# Designing a nanobody against a DUF2526 domain-containing protein

The target is a DUF2526 domain-containing protein, or possibly one domain of it, and the site is a surface formed by helices.

Target sequence: MSHLEEVVTRVDAAIKESVIAHMNELLVELSNDPELSREDRYTQQQRLRNTIAHHGRHHQEEVEARREQLTKNGTIL

Starting nanobody: QVQLQESGGGLVQAGGSLKLSCTASGLTGIPDFMGWFRQIARKKREFVASILVFTNGKNYLDSVKGRFIISRDDAKNTLYLQMNSLKPEDTAVYYCAAFFFGGEGDPYFWDFYWGQGTQVTVSS

A model of the two together, with the target as the first chain:
Amino acid sequence: MSHLEEVVTRVDAAIKESVIAHMNELLVELSNDPELSREDRYTQQQRLRNTIAHHGRHHQEEVEARREQLTKNGTIL
Amino acid sequence: QVQLQESGGGLVQAGGSLKLSCTASGLTGIPDFMGWFRQIARKKREFVASILVFTNGKNYLDSVKGRFIISRDDAKNTLYLQMNSLKPEDTAVYYCAAFFFGGEGDPYFWDFYWGQGTQVTVSS
Repeated sequence: MSHLEEVVTRVDAAIKESVIAHMNELLVELSNDPELSREDRYTQQQRLRNTIAHHGRHHQEEVEARREQLTKNGTIL
Repeated sequence: QVQLQESGGGLVQAGGSLKLSCTASGLTGIPDFMGWFRQIARKKREFVASILVFTNGKNYLDSVKGRFIISRDDAKNTLYLQMNSLKPEDTAVYYCAAFFFGGEGDPYFWDFYWGQGTQVTVSS
């Protein structure tokens, strides 16, 4: 089993488990994985990030209003 | 250069409270989420709480739910962690983190930025 296949299996399992702390800790672990290509790391982190976002889901209107407010009020340079 | 600076740590008796702050500067955009992790001795950094910046969604480690409250002041780019009913097992170095996409012009940039950490010590 390739390193990528091992990582995909771990991400699949973490998503199925759906424990927020474990998914966040896996995000950190993937950030530090020296054997993962940048594209593969991005892809797997995106899967975790999207799952984490669904745990904190808000109405779409609230999301758009908050995005506009943050953009208007905070140039984060 | 993205910089995160924590403050508010210290020594407190069990049952007490502390409020941690983390101010972000040098960000090239809005982070996807910000959060707190903690580290005891040589263990891995443990997730404590996060706030999803675009949804205001909040997530907590189960053992701190109901005791810790994460919040963010968008105008000041400052993240807070109100820690109530502190226990000796909460003793750790607390790190502020920001998870960022697209920083520095890199299309595959998903990475964590970390503060230096602030010590929280809870005596029995």

The nanobody initially covers nonpolar target residues such as I20, L27 and V28, meets R38, R41 and R49 with acidic side chains, and reaches R66 and L70. All structures and binding effects here are computed, not measured.

Numbering is sequential along each chain, not an antibody scheme. Mutated residues belong to the binder, and the partners they contact belong to the target.

## Round 1: G29Q, N56Y, N59L

Problem: G29 in CDR1 grazes I76. In CDR2, N56 grazes R66 and N59 rests on I20. What do these mutations do to the starting design?

Solution: The variant is a poorer predicted binder, with no reliable pose. Added bulk may interfere, but the cause cannot be traced to one mutation.

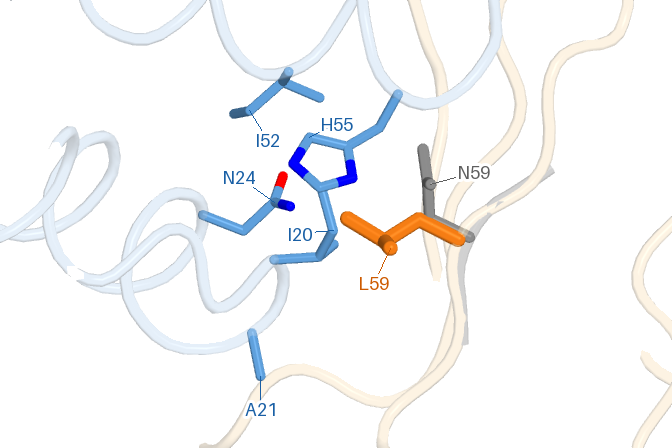
N59L on the earlier pose near target I20 and N24, with the old side chain gray, the new one orange and target residues blue. In every panel, a dashed line is a polar contact in that particular model; some don't hold up in repeat predictions, and the text doesn't count them.

## Round 2: D111N

Problem: D111 in CDR3 forms a hydrogen bond with S31 and a salt bridge with R41. Can a neutral amide replace it?

Solution: The change is expected to hurt, and the pose becomes uncertain. Asparagine keeps roughly the same shape, so the charge facing R41 probably matters.

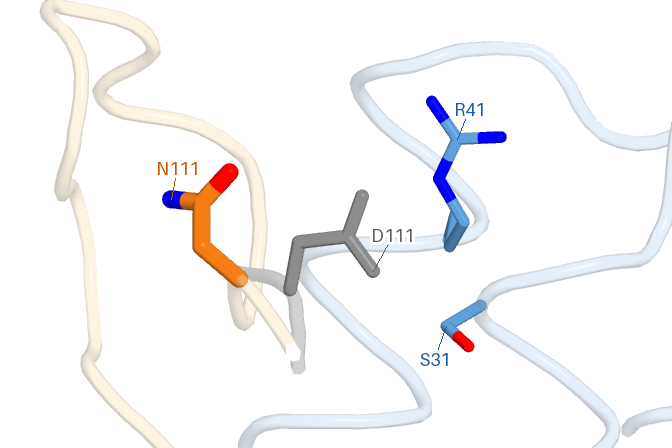
D111N beside target S31 and R41.

## Round 3: D111H

Problem: How does histidine fare in place of the same aspartate, which pairs with S31 and R41?

Solution: The predicted effect is strongly negative, with no dependable pose. Histidine also lacks the negative charge, and its ring may fit poorly. The starting design remains the running best.

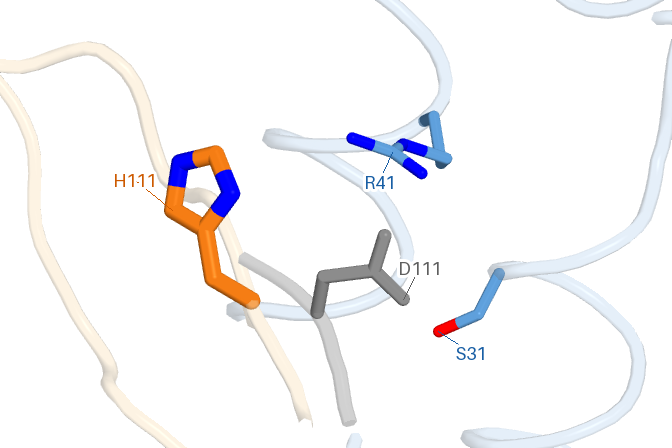
D111H on the earlier pose, with target S31 and R41.

## Round 4: F54D, P107R, F109S

Problem: F54 in CDR2 lies against R67 and L70. In CDR3, P107 brushes Y42 and F109 has no lasting contact. What follows from making them polar?

Solution: This is a better predicted binder and becomes the running best. The pose shifts: D54 lightly touches R49, S109 brushes R38, and R107 finds no regular partner. Target R66 loses its bonds to binder V53 and D74, but also its unfavorable closeness to binder R72. The repositioning may matter more than any single new contact.

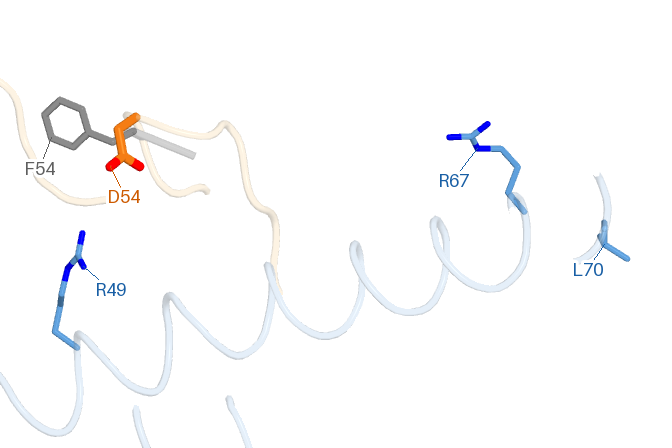
F54D with target R49, R67 and L70.

## Round 5: T55L, Y108P, D111N

Problem: In the shifted pose, T55 in CDR2 and D111 have no persistent partners, while Y108 in CDR3 skims R38 and Y42. What effect do these replacements have?

Solution: They are expected to hurt greatly, and no clear pose emerges. Proline may distort CDR3, and D111N was already unfavorable alone.

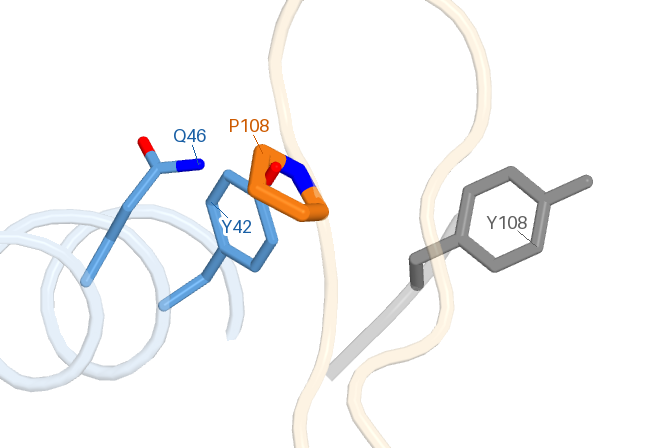
Y108P on the earlier pose, near target Y42 and Q46.

## Round 6: T55L, G57V, F99L

Problem: T55 and G57 in CDR2 make no lasting contact, and F99 in CDR3 sits against L27 and R49. How do aliphatic side chains compare?

Solution: The predicted effect is positive, making this the running best. L55 lies along R49, V57 covers A53 and G56, and L99 keeps L27. Elsewhere in the binder, S50 gains a hydrogen bond to N24, L52 meets R49, and D54 pairs with R49 as D32 lets go; F112 leaves L27. A closer fit of CDR2 plausibly contributes, though the mutations are not separated.

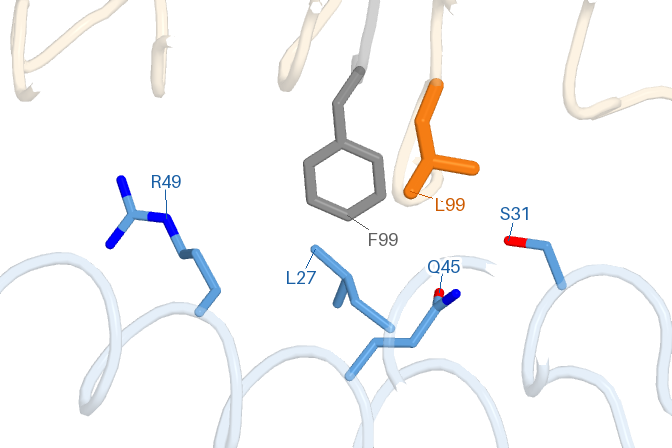
F99L among target L27, S31, Q45 and R49.

## Round 7: F33L, F101Y, R107I

Problem: F33 in CDR1 covers L27 and V28, F101 in CDR3 contacts L27 and R49, and R107 has no fixed partner. How does this combination fare?

Solution: Predicted binding is about the same, so the round 6 design stays. L33 only grazes N24, Y101 hydrogen-bonds to Y42, and I107 brushes Y42. New salt bridges from binder D32 and D106 may offset the lost hydrogen bonds of S50 and N59.

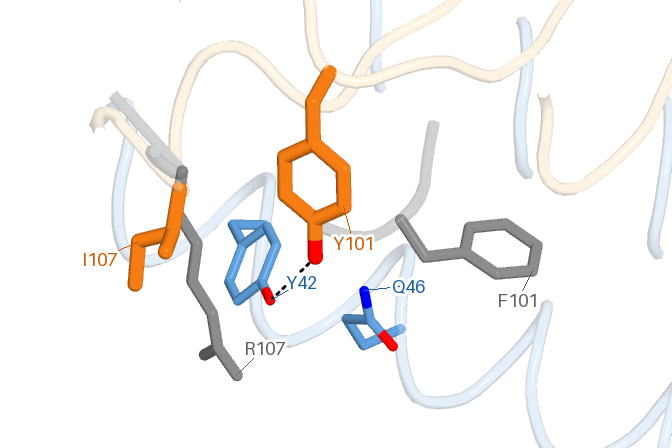
F101Y and R107I near target Y42 and Q46, with the old binder laid onto the new pose.

## Round 8: F101Y, R107S, W110F

Problem: F101 contacts L27 and R49, R107 is unengaged, and W110 in CDR3 leans on S31 and R41. What happens when they change together?

Solution: The result is a much poorer predicted binder. Y101 rests on Y42, F110 lies against Y42, Q45 and Q46, and S107 stays free. Binder F33 loses L27 and S50 loses N24, but round 7 tolerates similar losses, so the contacts do not explain the drop.

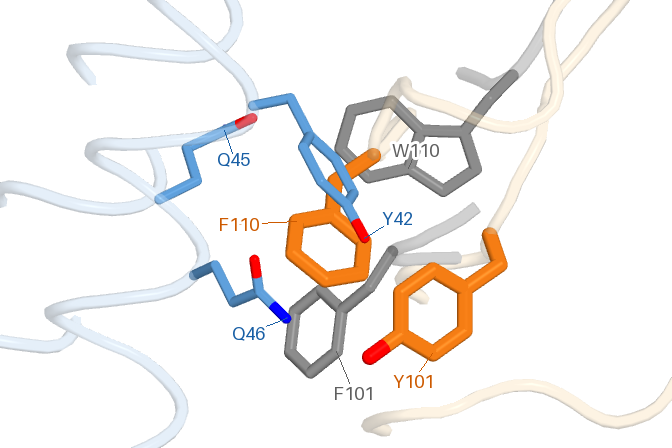
W110F and F101Y near target Y42, Q45 and Q46, with the old binder laid onto the new pose.

## Round 9: R107Y

Problem: R107 has no consistent contact with the target. What does an aromatic ring do here?

Solution: The predicted effect is neutral, and the mutation is not kept. Y107 finds no partner either, suggesting that this side chain contributes little directly.

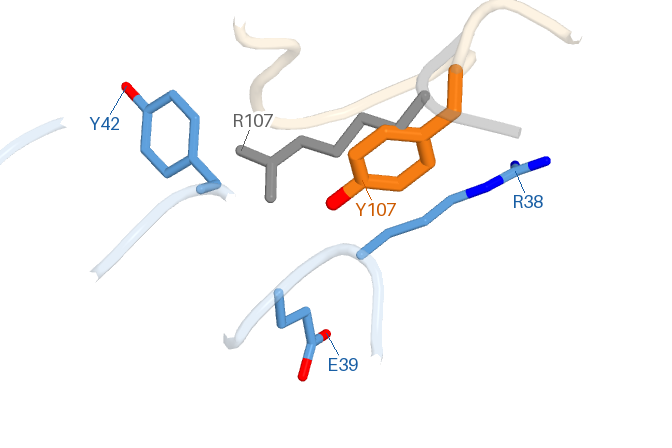
R107Y near target R38, E39 and Y42.

## Round 10: S50T, L52E, N59M

Problem: In CDR2, S50 hydrogen-bonds to N24, and L52 nestles against R49, I52 and A53. N59 touches I20 and hydrogen-bonds to the backbone of I52 and G56. What comes of replacing them?

Solution: The mutations are expected to hurt badly, leaving no reliable pose. Glutamate puts charge on a largely nonpolar patch, and methionine cannot reproduce the amide's hydrogen bonds. Either could be responsible.

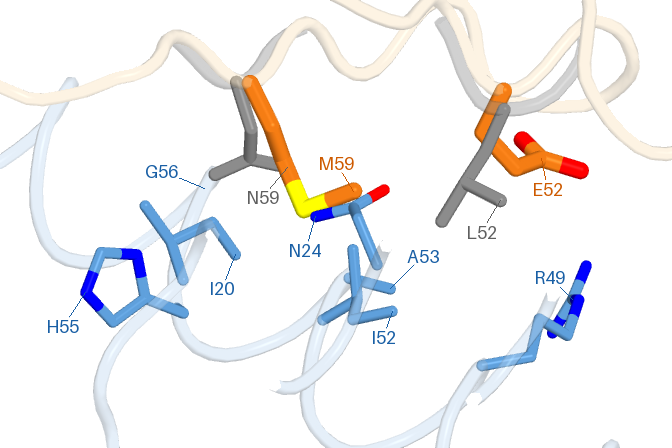
N59M and L52E on the earlier pose, near target I20, R49, I52 and G56.

## Round 11: S50Y, L52E, D54E

Problem: S50 bonds to N24, L52 contacts R49, I52 and A53, and D54 forms a salt bridge with R49. How does this set compare with the running best?

Solution: It is a far poorer predicted binder, without a settled pose. L52E is again a suspect, although tyrosine may also be too large for the serine's space.

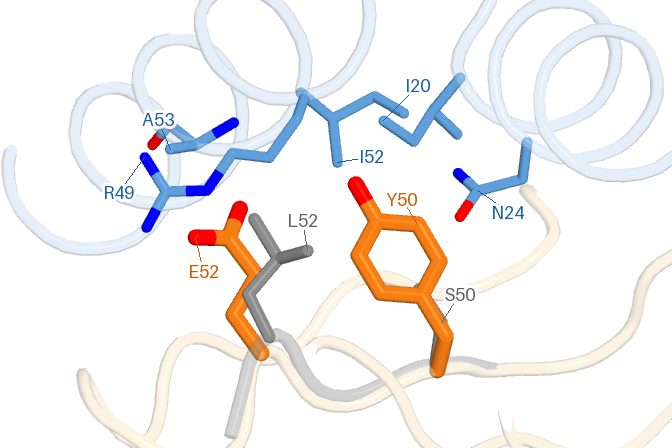
L52E and S50Y on the earlier pose, near target N24, R49 and I52.

## Round 12: V57A, R107F, F112I

Problem: V57 covers A53 and G56, R107 is free, and F112 in CDR3 rests on V28 and S31. What do these nonpolar replacements change?

Solution: Predicted binding hardly moves, and the running best stands. A57 just reaches A53, F107 meets E39, and I112 preserves the phenylalanine's contacts. Binder N59 loses its bond to I52. Position 112 appears not to need a ring.

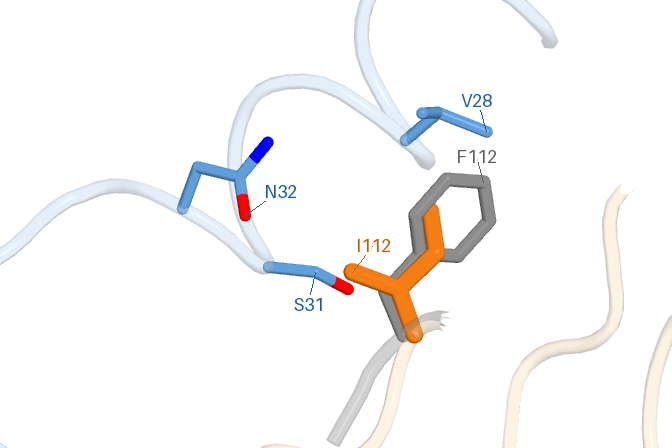
F112I beside target V28, S31 and N32.

## Round 13: D54M, N59L, S109W

Problem: D54 pairs with R49, N59 touches I20 and bonds to the target backbone, and S109 in CDR3 brushes R38. What is the effect of hydrophobic replacements?

Solution: The predicted effect is sharply negative, and the pose is unresolved. Methionine and leucine cannot make those polar bonds, and tryptophan may crowd CDR3.

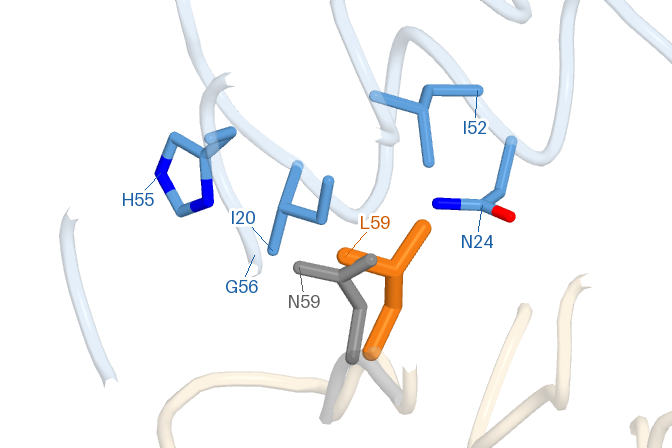
N59L on the earlier pose, near target I20, I52 and G56.

## Round 14: L52F, F101L, W110Y

Problem: L52 contacts R49, I52 and A53, F101 contacts L27 and R49, and W110 contacts S31 and R41. What does resizing them do?

Solution: There is no clear predicted change, so none is carried forward. F52 keeps the same partners, L101 skims Y42, and Y110 lies against Y42, Q45, Q46 and R49. Binder D32 replaces D54 as the salt-bridge partner of R49, and S50 loses N24. Gains and losses seem to balance.

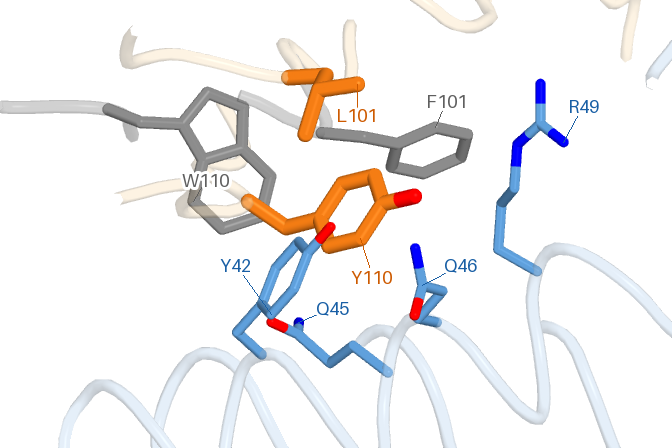
W110Y and F101L near target Y42, Q45 and R49, with the old binder laid onto the new pose.

## Round 15: L99V, Y108F, F112W

Problem: In CDR3, L99 touches L27, the backbone of Y108 bonds to R38, and F112 rests on V28 and S31. How do these related side chains fare?

Solution: They are expected to hurt severely, and no trustworthy pose results. Tryptophan may crowd the helix, or valine may fall short of L27, but neither is tested alone.

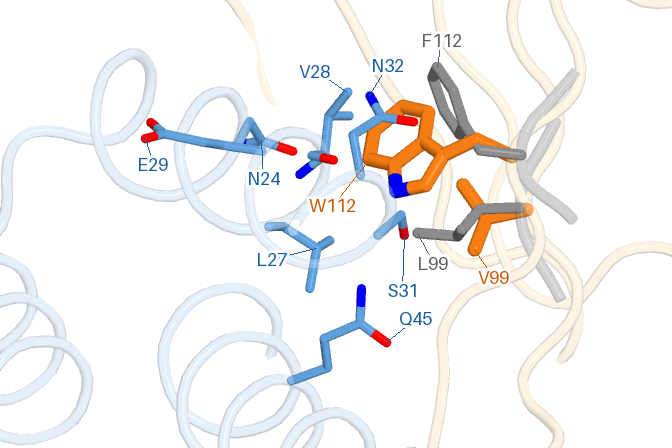
F112W and L99V on the earlier pose, near target L27, V28, S31 and N32.

## Round 16: L55F, V57D, N59L

Problem: L55 lies along R49, V57 covers A53 and G56, and N59 contacts I20 and the backbone of I52 and G56. What happens to this stretch of CDR2?

Solution: The variant is a much poorer predicted binder with an uncertain pose. Aspartate probably suits the nonpolar patch badly, and the amide at 59 is again missing.

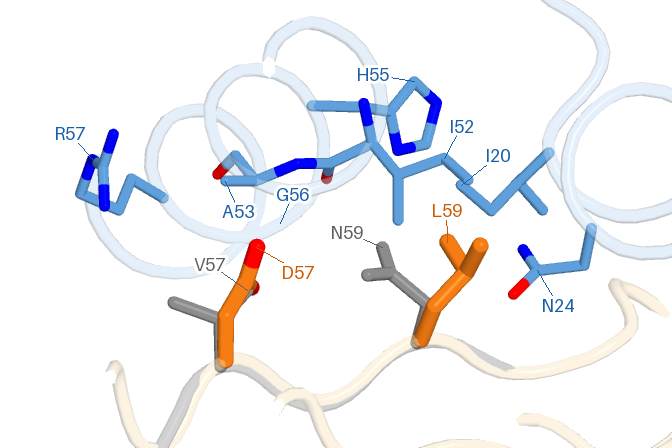
N59L and V57D on the earlier pose, near target I20, I52, A53 and G56.

## Round 17: L52Y, F101L, Y108F

Problem: L52 sits against R49, I52 and A53, F101 against L27 and R49, and Y108 bonds to R38 through its backbone. What does this combination do?

Solution: Its predicted effect is strongly negative, with no convincing pose. Round 14 tolerates F101L alongside L52F, which points toward the added hydroxyl at 52 or toward Y108F, shared with round 15.

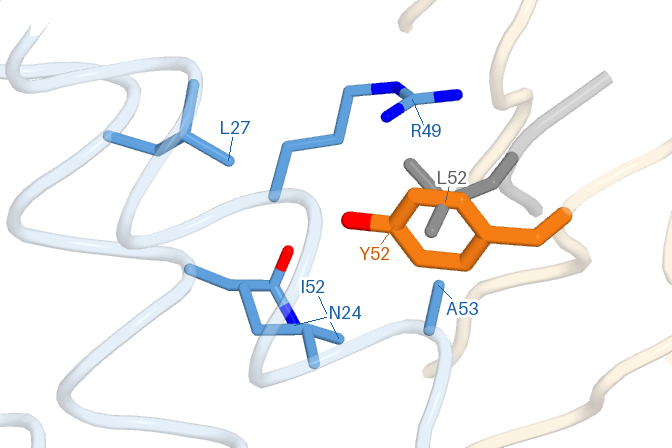
L52Y among target N24, R49, I52 and A53.

## Round 18: W110D

Problem: W110 leans on S31 and R41. What happens when a small acid replaces the large ring?

Solution: Predicted binding is essentially unchanged, and the round 6 design remains the running best. D110 makes no lasting contact, while binder F101 picks up Q45. The tryptophan's packing seems dispensable here.

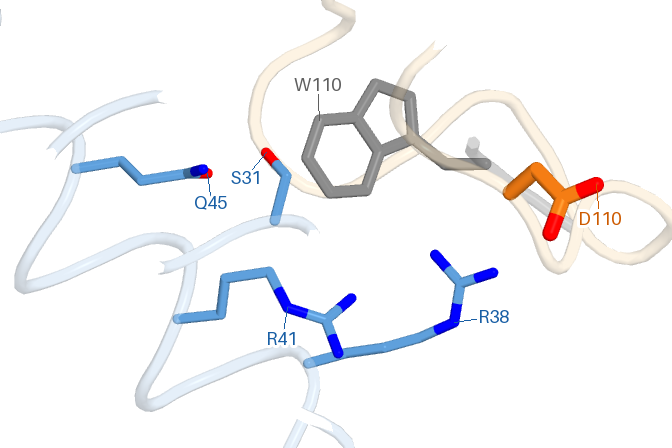
W110D near target S31, R38, R41 and Q45.

## Round 19: F112A

Problem: F112 rests on V28 and S31. What does trimming it to a methyl group do?

Solution: The mutation is expected to help and is kept. The backbone of A112 forms a hydrogen bond with N32. Removing bulk probably lets the loop approach the helix, which would fit the absence of a gain in the isoleucine variant and the decline in the tryptophan one.

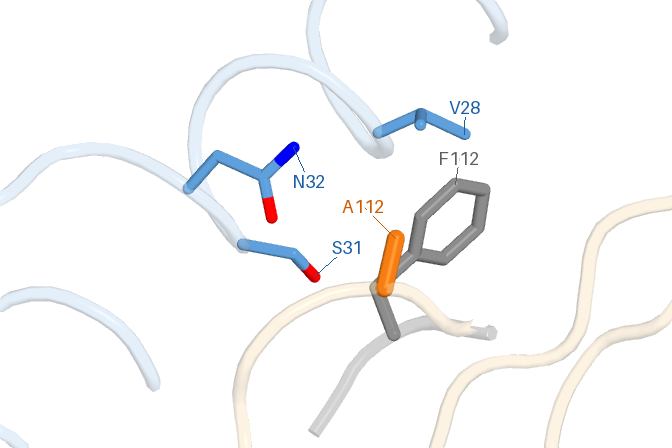
F112A beside target V28, S31 and N32.

## The overall best design

The round 19 design carries F54D, T55L, G57V, F99L, P107R, F109S and F112A. It is a far better predicted binder than the start, and its modelled interface is confident.

Final sequence: QVQLQESGGGLVQAGGSLKLSCTASGLTGIPDFMGWFRQIARKKREFVASILVDLNVKNYLDSVKGRFIISRDDAKNTLYLQMNSLKPEDTAVYYCAALFFGGEGDRYSWDAYWGQGTQVTVSS

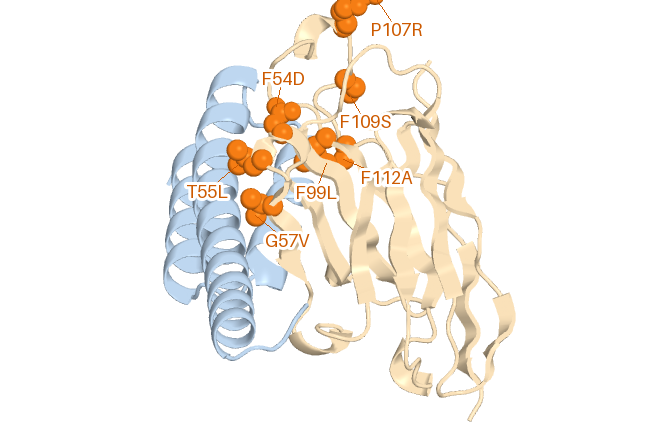
The final complex, with the target pale blue, the binder pale orange and side chains that differ from the start as orange spheres.

## What this target wants from a binder

The predictions favor nonpolar cover over target L27 and V28, supplied by binder F33, L99 and F101 together with framework F37 and W114. Framework F47 extends the interface across target A21, N24 and E25. In CDR2, they favor hydrophobic side chains at 52, 55 and 57, against target R49, I52, A53 and G56.

The preferred polar contacts are binder D111 with target R41, S50 with target N24, and N59 with the target backbone. Position 112 does best small, with its backbone reaching target N32. Position 107 is permissive, and 110 tolerates losing its ring.

The predictions argue against removing the charge at 111. Acids at 52 or 57, hydrophobic replacements at 59, changes at 108 and tryptophan at 112 also look unfavorable, though these appear only in combinations and their individual effects remain uncertain.